Substitutions in an antibody Fv against a UPF0033 domain-containing protein

The target is a UPF0033 domain-containing protein from Candidatus Portnoybacteria: MDPEIIKLNLEGEICPYTLITAIKKSEEIEKDLRAGKKILEILVDHPPVVDNFPTEFQSRGYQVEVKKLGPAKWQVIIKK

The starting Fv, numbered sequentially along each chain: VH: QVQLQESGPGLVKPSQTLSLSCTVSGGSISSDLYLWSWIRQYPGKGLEWIGYILGRRLRVYNPSLKSRITISQHTSENQFSLKLNSVTVADTAVYYCARVVFPLGRDDANAIWGQGTMVTVSS VL: QSVLTQPPSASGSPGQSVTISCTGTSSYDISYYYVSWYQHHPGKAPKLIISENGPGQSGVPDRFSGSKSGNTASLTVSGLQAEDEAEYYCSSGSDDGSHVFGGGTKLTVL

In silico complex, binder last:
Amino acid sequence: MDPEIIKLNLEGEICPYTLITAIKKSEEIEKDLRAGKKILEILVDHPPVVDNFPTEFQSRGYQVEVKKLGPAKWQVIIKK
Amino acid sequence: QVQLQESGPGLVKPSQTLSLSCTVSGGSISSDLYLWSWIRQYPGKGLEWIGYILGRRLRVYNPSLKSRITISQHTSENQFSLKLNSVTVADTAVYYCARVVFPLGRDDANAIWGQGTMVTVSS
Amino acid sequence: QSVLTQPPSASGSPGQSVTISCTGTSSYDISYYYVSWYQHHPGKAPKLIISENGPGQSGVPDRFSGSKSGNTASLTVSGLQAEDEAEYYCSSGSDDGSHVFGGGTKLTVL
């Protein structure tokens, strides 16, 4: 019953690579994301992602949570 | 094959808004993994990046032009556009649109450019 | 004024090698970004010839190569030919996703 967590580590990457990679991954698993079978967790250390990822993925109909893990370190959670 | 073609006025008066369109053929503007970009070259000078669209929402603009730029996607016409407000003679340039692909494990990372359109800003 | 400095001109004779540099500033250190190189013949659209960490570009001869050491990227054209006479631009990204071109280098084949 619990969704499978798909992890993506984008530490050390910058815009636009961060967003391009996240979009590509979300499309690869789109059916399972939209069915609630998978959750996409993304680890980032690039500050613009904090605004850009919610804006993009919410426009695609996903719930997006951003959790600050420390200085310049965030976990972005994308789910149904 | 994907092709890009710029269109718009060749002459614009100072203080007006420059509006250009880029028509995409052989492919879809809705493709999310490309930077749909505008670049210009002032006569006798180098290239200047203007801005791009990525995905549905990300718009990234050259900071020196940011207050005057709007880049928009027009899915029904398979086009993207550039508006540049309050133009001056310094905005006289050849304007190019381009589709930029970042290498994500591909053998062939390409930028596909339009042929360019000359825009003169003059009274 | 670009934050990427290129020499305004370079030259070489056919068959020689020419290297064009592209250097950031102290506040814009290109060791943190991906650098690309474009070739621009007058009257034509610019052409991407080198993409850092990307595969070789289709239709671009192997005699074009790029490297980067610290805050300086270099484009090397070996076996110089007449058709290599063009303007060459480096480009790099920024933290906010913006892009910048260098000022350009006019390569003359003697």
């Amino acid at each position: 019953m619990d969704p499978e967590i798909i992890k993506l580590n984008l530490e050390g990457e910058i815009c636009p690579y961060t967003l391009i990679t996240a979009i590509k991954k979300s499309e690869e698993i789109e059916k399972d994301l939209r069915a609630g079978k998978k959750i996409l967790e993304i680890l980032v250390d690039h500050p613009p992602v904090v605004d850009n990822f919610p804006t993009e993925f919410q426009s695609r109909g996903y719930q997006v949570e951003v959790k600050k893990l420390g200085p310049a370190k965030w976990q972005v959670i994308i789910k149904k | 094959q994907v092709q890009l073609q710029e269109s718009g006025p060749g002459l614009v008066k100072p203080s007006q808004t420059l509006s250009l369109s880029c028509t995409v053929s052989g492919g879809s503007i809705s493709s999310d993994l490309y930077l749909w970009s505008w670049i210009r070259q002032y006569p006798g000078k180098g290239l200047e990046w203007i801005g791009y669209i990525l995905g549905r929402r990300l718009r990234v603009y050259n900071p020196s032009l940011k207050s005057r730029i709007t880049i928009s996607q027009h899915t029904s016409e398979n086009q993207f556009s550039l508006k540049l407000n309050s133009v001056t003679v310094a905005d006289t340039a050849v304007y190019y649109c381009a589709r930029v692909v970042f290498p994500l494990g591909r053998d062939d990372a390409n930028a596909i450019w339009g042929q360019g359109t000359m825009v003169t800003v003059s009274s | 004024q670009s934050v990427l400095t290129q020499p305004p001109s370079a030259s070489g004779s056919p068959g020689q090698s020419v290297t064009i540099s592209c250097t950031g500033t102290s506040s814009y250190d290109i060791s943190y970004y991906y650098v690309s190189w474009y070739q621009h013949h007058p009257g034509k659209a610019p052409k991407l010839i080198i993409s850092e960490n990307g595969p070789g570009q289709s239709g671009v001869p192997d005699r074009f190569s790029g490297s980067k050491s610290g805050n300086t990227a270099s484009l090397t054209v070996s076996g110089l030919q007449a058709e290599d006479e063009a303007e060459y631009y480096c480009s790099s990204g920024s933290d906010d996703g913006s892009h910048v071109f260098g000022g350009g280098t006019k390569l003359t084949v003697l």

All structures and outcomes here are a model's predictions, and none is a laboratory measurement.

1. Heavy-chain L54W replaces a CDR-H2 leucine that rests against target L19 and I20. The variant comes out far behind the parent, here the starting design, in the prediction. The model finds no reliable placement for it. Tryptophan is hydrophobic too, but its rigid double ring is probably too large for this spot on the target helix.

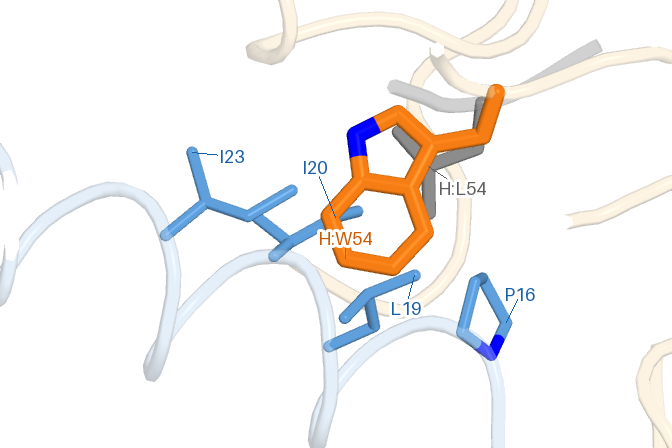
Heavy-chain L54W overlaid on the parent's pose near target P16, L19, I20 and I23, with the old side chain gray, the new one orange and target residues blue. Only one of the repeated predictions is pictured each time, with dashes for its possible hydrogen bonds; the description keeps to bonds found in a majority of the models.

2. Heavy-chain R56W changes a CDR-H2 arginine that hydrogen-bonds through its backbone to target E56, bonds to the backbone of target S59 and lies against the like-charged target R60. The substitution is predicted to be strongly deleterious. No dependable complex emerges. Arginine's reach and hydrogen bonding may be worth more than relief from the charge repulsion, or tryptophan may simply not fit.

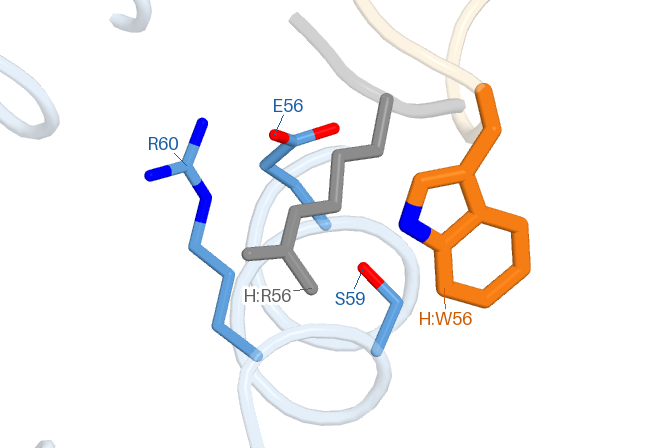
Heavy-chain R56W overlaid on the parent's pose near target E56, S59 and R60.

3. Heavy-chain L54Y is paired with heavy-chain G55D. The leucine contacts target L19 and I20, while the glycine only grazes target I23, E56 and R60. This variant underperforms badly in silico, and its docking is uncertain. A ring at position 54 may again be too bulky, but an aspartate near target E56 could be equally responsible.

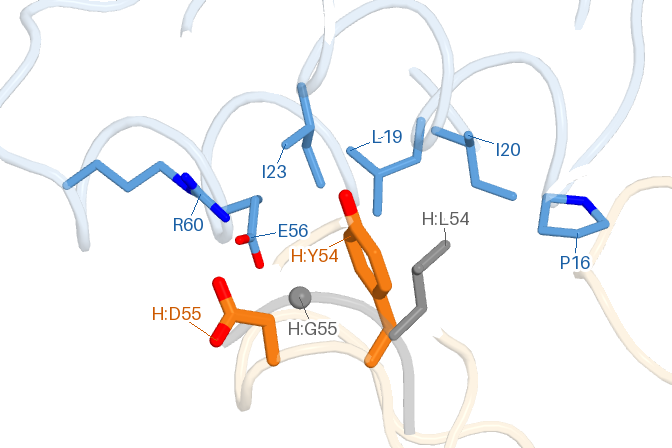
Heavy-chain L54Y and G55D overlaid on the parent's pose near target P16, L19, I20, I23, E56 and R60.

4. Light-chain D95W alters a CDR-L3 residue whose backbone hydrogen-bonds to target H46. The change is predicted to be neutral, and the parent is retained. The tryptophan preserves that bond and adds contact with target H46 and P47. A backbone bond can survive a change of side chain, which may explain the tolerance, but the added contact brings no evident gain.

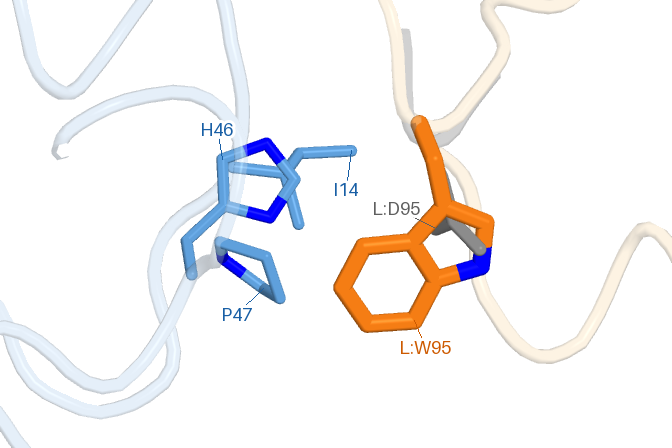
Light-chain D95W with target I14, H46 and P47.

5. Heavy-chain R57S accompanies light-chain D96Y. The CDR-H2 arginine lies along target T55, E56 and S59, with a backbone hydrogen bond to E56, and the CDR-L3 aspartate just brushes target C15. By the model, the variant is much less likely to bind. Its orientation is unresolved. Serine may cover too little of the helix or tyrosine may crowd the target loop, and the two effects cannot be separated.

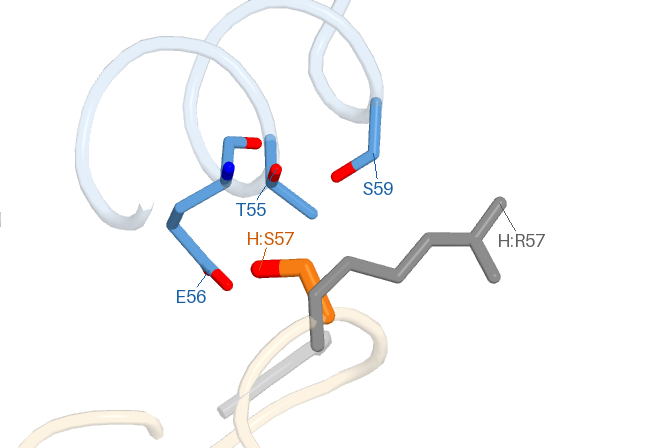
Heavy-chain R57S overlaid on the parent's pose near target T55, E56 and S59.

6. Heavy-chain G55S and P103L change two residues with marginal contacts, the glycine near target I23, E56 and R60 and the CDR-H3 proline near target Y17. The pair falls far behind in the prediction, with no trustworthy pose. Such light contacts do not explain the loss. Glycine permits unusual backbone angles and proline restricts them, so either substitution could reshape a loop.

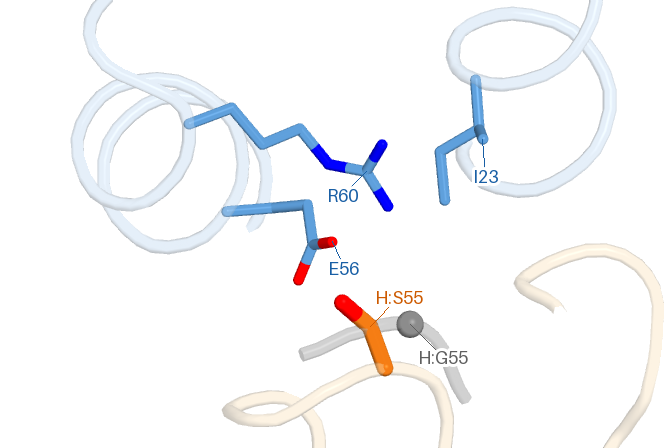
Heavy-chain G55S overlaid on the parent's pose near target I23, E56 and R60.

7. Heavy-chain Y52H and F102R replace a CDR-H2 tyrosine set against target P16 and a CDR-H3 phenylalanine set against target Y17. Together they are predicted to be highly deleterious. The model cannot settle on a complex. Both put more polar side chains against ring-shaped target residues, so weaker hydrophobic packing at either site is a plausible cause.

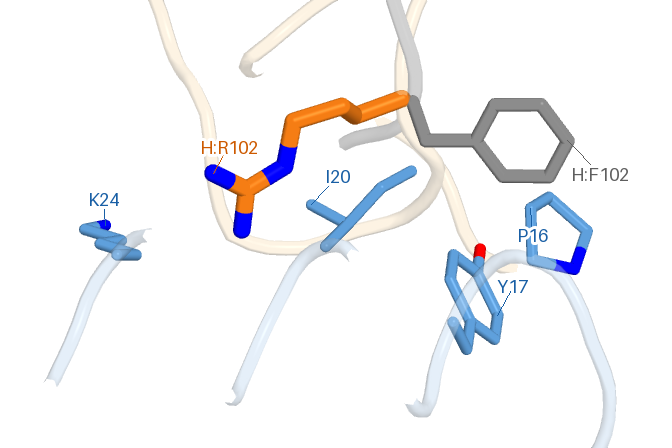
Heavy-chain F102R overlaid on the parent's pose near target P16, Y17, I20 and K24.

8. Heavy-chain F102H is combined with light-chain D96G, changing the residue on target Y17 and the one at the edge of target C15. The variant underperforms by a wide margin in silico and lacks a convincing pose. Histidine may be too polar to stand in for phenylalanine, although glycine could also loosen CDR-L3.

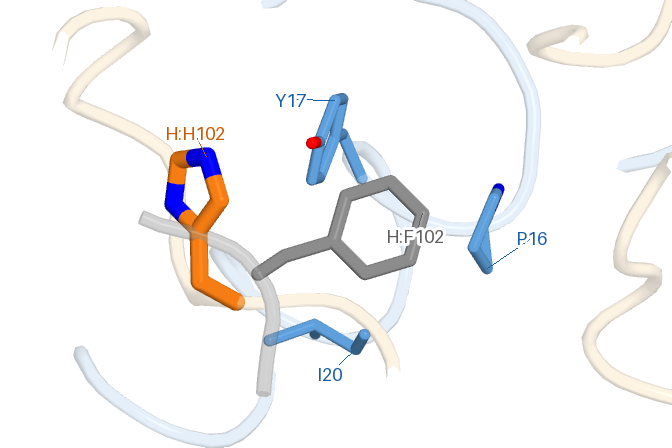
Heavy-chain F102H with target P16, Y17 and I20.

9. Heavy-chain D32L and R56P alter two neighbors of target R60. The CDR-H1 aspartate forms a salt bridge with it while sitting near the like-charged target E27, and the arginine hydrogen-bonds to target E56 and S59. Binding becomes far less likely, by the model, and no clear arrangement is found. Leucine cannot form the salt bridge, while proline lacks a backbone NH and constrains the loop. Either might account for the result.

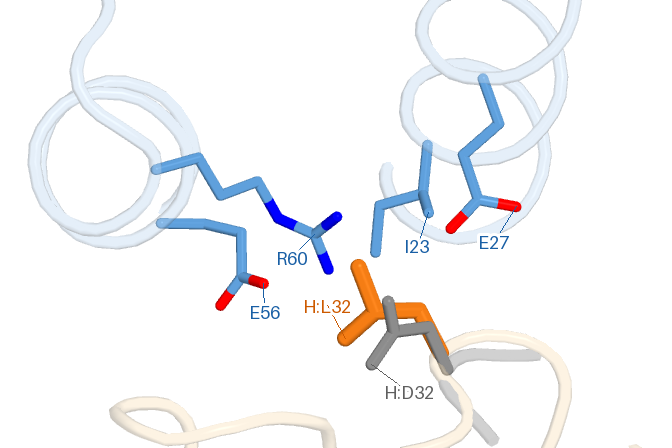
Heavy-chain D32L overlaid on the parent's pose near target I23, E27, E56 and R60.

10. Heavy-chain L104I and light-chain G97P affect CDR-H3 and CDR-L3 residues that scarcely reach target T21 and C15, respectively. The prediction puts this variant far behind, without a reliable docking. The contacts offer little explanation. Both new residues restrict the backbone more than the old ones, so a change in loop shape is possible.

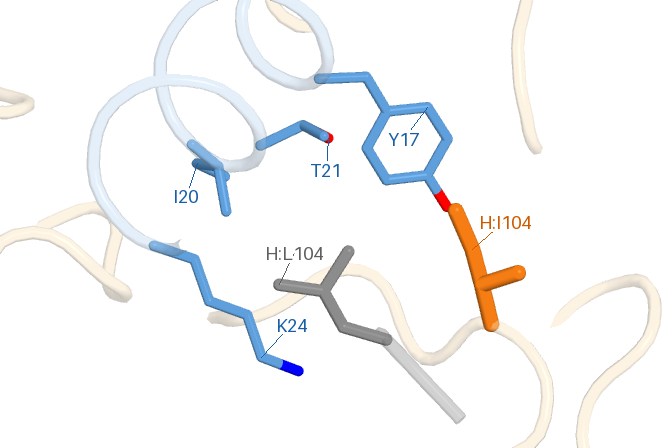
Heavy-chain L104I overlaid on the parent's pose near target Y17, I20, T21 and K24.

11. Heavy-chain D32Y comes with light-chain Y33R. The aspartate sits between its salt-bridge partner, target R60, and the repelling target E27, and the CDR-L1 tyrosine rests on target I14. The variant outperforms the parent in silico and becomes the new parent, carrying both substitutions forward. Heavy-chain Y32 lies against target R60, whereas light-chain R33 makes no lasting target contact. Heavy-chain L35 loses its contact with target P16, as does light-chain Y34 with target Y17. An uncharged ring may suit position 32 by engaging the arginine without repelling the glutamate, but neither substitution is tested alone.

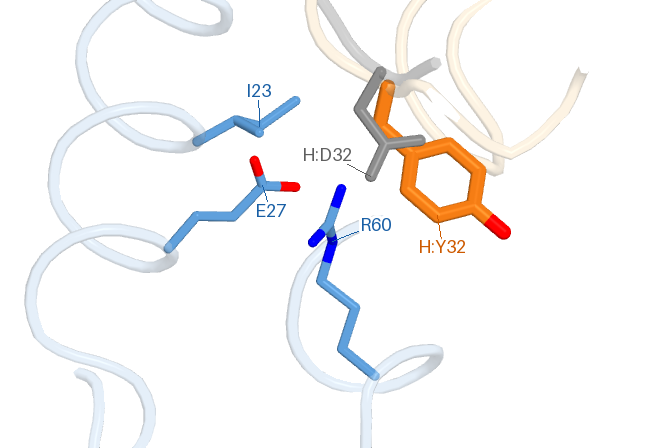
Heavy-chain D32Y with target I23, E27 and R60.

12. Heavy-chain L54T is paired with light-chain S94N. In the current parent the leucine covers target P16, L19 and I20, and the CDR-L3 serine lightly touches target I14 and C15. The combination is predicted to be severely deleterious, leaving the pose undefined. Threonine is probably too short and polar for the patch, though the asparagine may contribute. With the aromatic variants, this suggests that position 54 needs both the size and the hydrophobicity of leucine.

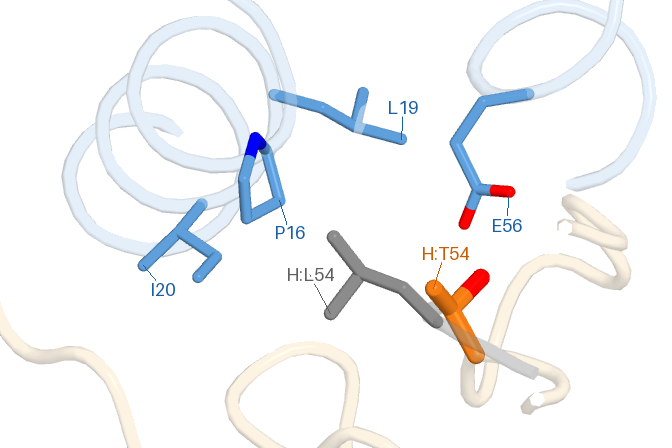
Heavy-chain L54T overlaid on the parent's pose near target P16, L19, I20 and E56.

13. Heavy-chain R57T replaces the arginine that now contacts target T55 and S59 and hydrogen-bonds through its backbone to target E56. This variant is more likely to bind, by the model, and takes over as the parent. The threonine keeps the backbone bond, fits against target T55 and E56 and adds a second hydrogen bond to E56. That extra bond from a compact side chain probably helps. Serine also has a hydroxyl, so variant 5 may have suffered from the missing methyl group or from its light-chain substitution.

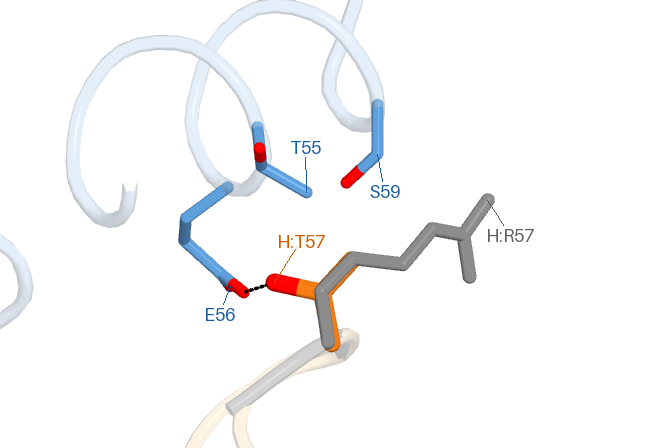
Heavy-chain R57T with target T55, E56 and S59.

14. Heavy-chain Y32R exchanges the tyrosine lying on target R60 for an arginine. The variant comes out behind in the prediction and is dropped. The arginine contacts target I23 and R60, bringing two positive charges together. Heavy-chain L33 loses its packing with target I20 and I23, while heavy-chain Y52 gains contact with target P16. Repulsion and the lost hydrophobic contacts probably outweigh the gains.

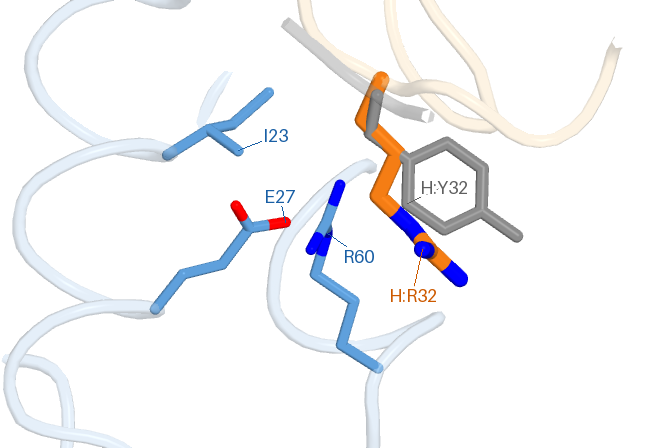
Heavy-chain Y32R with target I23, E27 and R60.

15. Heavy-chain I29V and F102M change a CDR-H1 residue with no persistent target contact and the phenylalanine that now spans target Y17 and I20. The variant performs on a par with the parent in silico and is not adopted. The valine likewise makes no stable contact, and the methionine reaches both target residues, so the hydrophobic packing appears to be preserved.

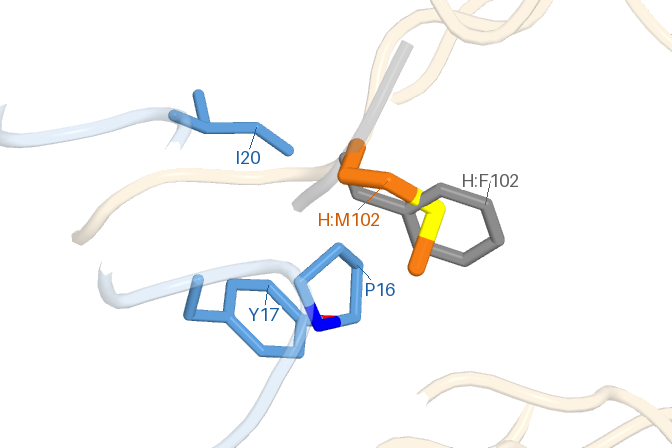
Heavy-chain F102M with target P16, Y17 and I20.

16. Heavy-chain F102M is tested alone at the same site on target Y17 and I20. It is predicted to be neutral, so phenylalanine stays. Both contacts persist, suggesting that an aromatic ring is dispensable if the side chain remains sizeable and nonpolar. This is consistent with the arginine and histidine variants, although each of those carries a second substitution.

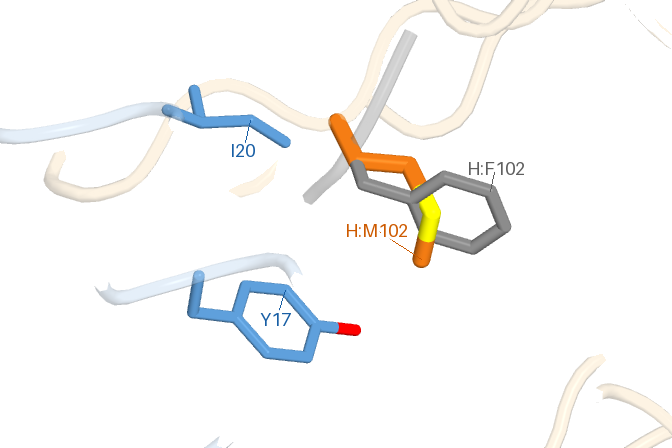
Heavy-chain F102M with target Y17 and I20.

17. Light-chain G93L adds a side chain at a CDR-L3 position that has no consistent contact with the target. The prediction comes out roughly level, and the parent is unchanged. The leucine reaches target P16. There seems to be room for it, but it may add little because heavy-chain L54 already contacts that proline in the parent.

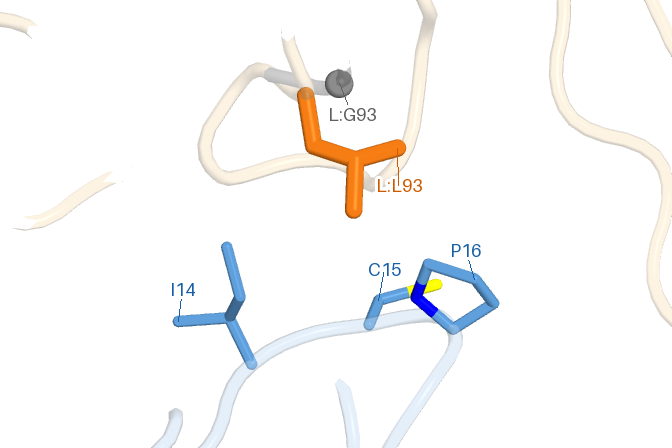
Light-chain G93L with target I14, C15 and P16.

18. Heavy-chain Y32L and Y52D replace two tyrosines, one against target R60 and the other only skimming target C15 and P16. The variant underperforms heavily in silico, and the model gives no credible complex. Leucine gives up the ring beside the arginine, and aspartate brings a charge toward a nonpolar patch. Either could be the cause.

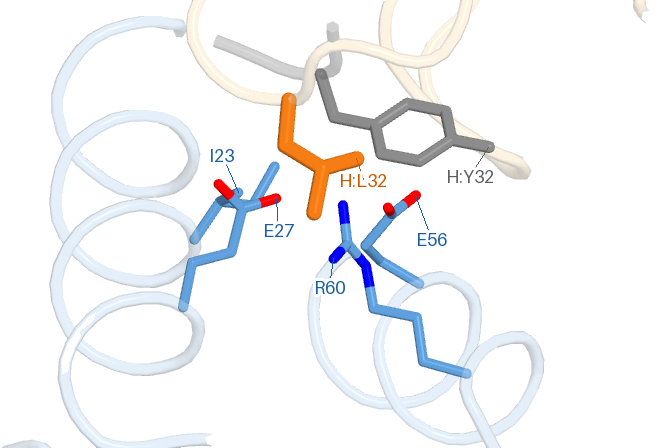
Heavy-chain Y32L overlaid on the parent's pose near target I23, E27, E56 and R60.

The best design overall is variant 13, which carries heavy-chain D32Y and R57T and light-chain Y33R. It comes out far ahead of the starting design in the prediction, with a confidently modelled interface.

Its sequence is: VH: QVQLQESGPGLVKPSQTLSLSCTVSGGSISSYLYLWSWIRQYPGKGLEWIGYILGRTLRVYNPSLKSRITISQHTSENQFSLKLNSVTVADTAVYYCARVVFPLGRDDANAIWGQGTMVTVSS VL: QSVLTQPPSASGSPGQSVTISCTGTSSYDISYRYVSWYQHHPGKAPKLIISENGPGQSGVPDRFSGSKSGNTASLTVSGLQAEDEAEYYCSSGSDDGSHVFGGGTKLTVL

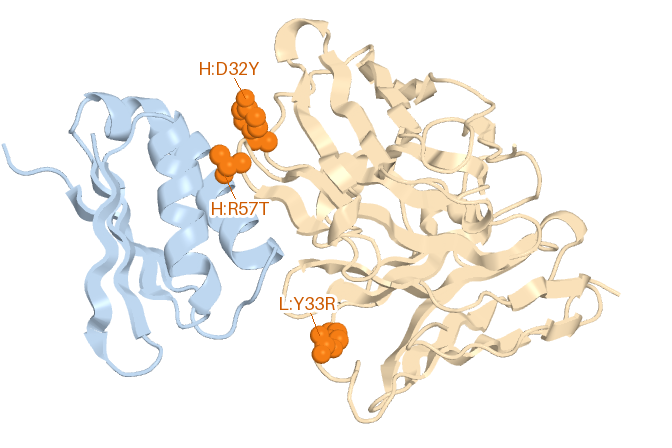
The final complex, with the target pale blue, the binder pale orange and the side chains that differ from the start shown as orange spheres.

The predictions favor a binder that covers the target's hydrophobic helix face with nonpolar side chains. Heavy-chain L33 meets target I20, I23 and K24, heavy-chain L54 meets target P16, L19 and I20, and heavy-chain L58 meets target L19. Leucine is preferred at heavy-chain 54, while phenylalanine or methionine serves at heavy-chain 102, against target Y17 and I20.

On the neighboring helix, the model favors hydrogen bonds from heavy-chain R56 to target E56 and S59, two from heavy-chain T57 to target E56, and an uncharged tyrosine at heavy-chain 32 against target R60. Light-chain 95 supplies a backbone bond to target H46 with either aspartate or tryptophan.

The predictions argue against tryptophan at heavy-chain 54 or 56 and arginine at heavy-chain 32. Less certainly, since the evidence comes from paired substitutions, they disfavor polar replacements at heavy-chain 52, 54 and 102 and changes that remove or introduce glycine or proline in the contacting loops, with light-chain G93L a tolerated exception. Extra packing from light-chain 93 or 95 brings no predicted gain.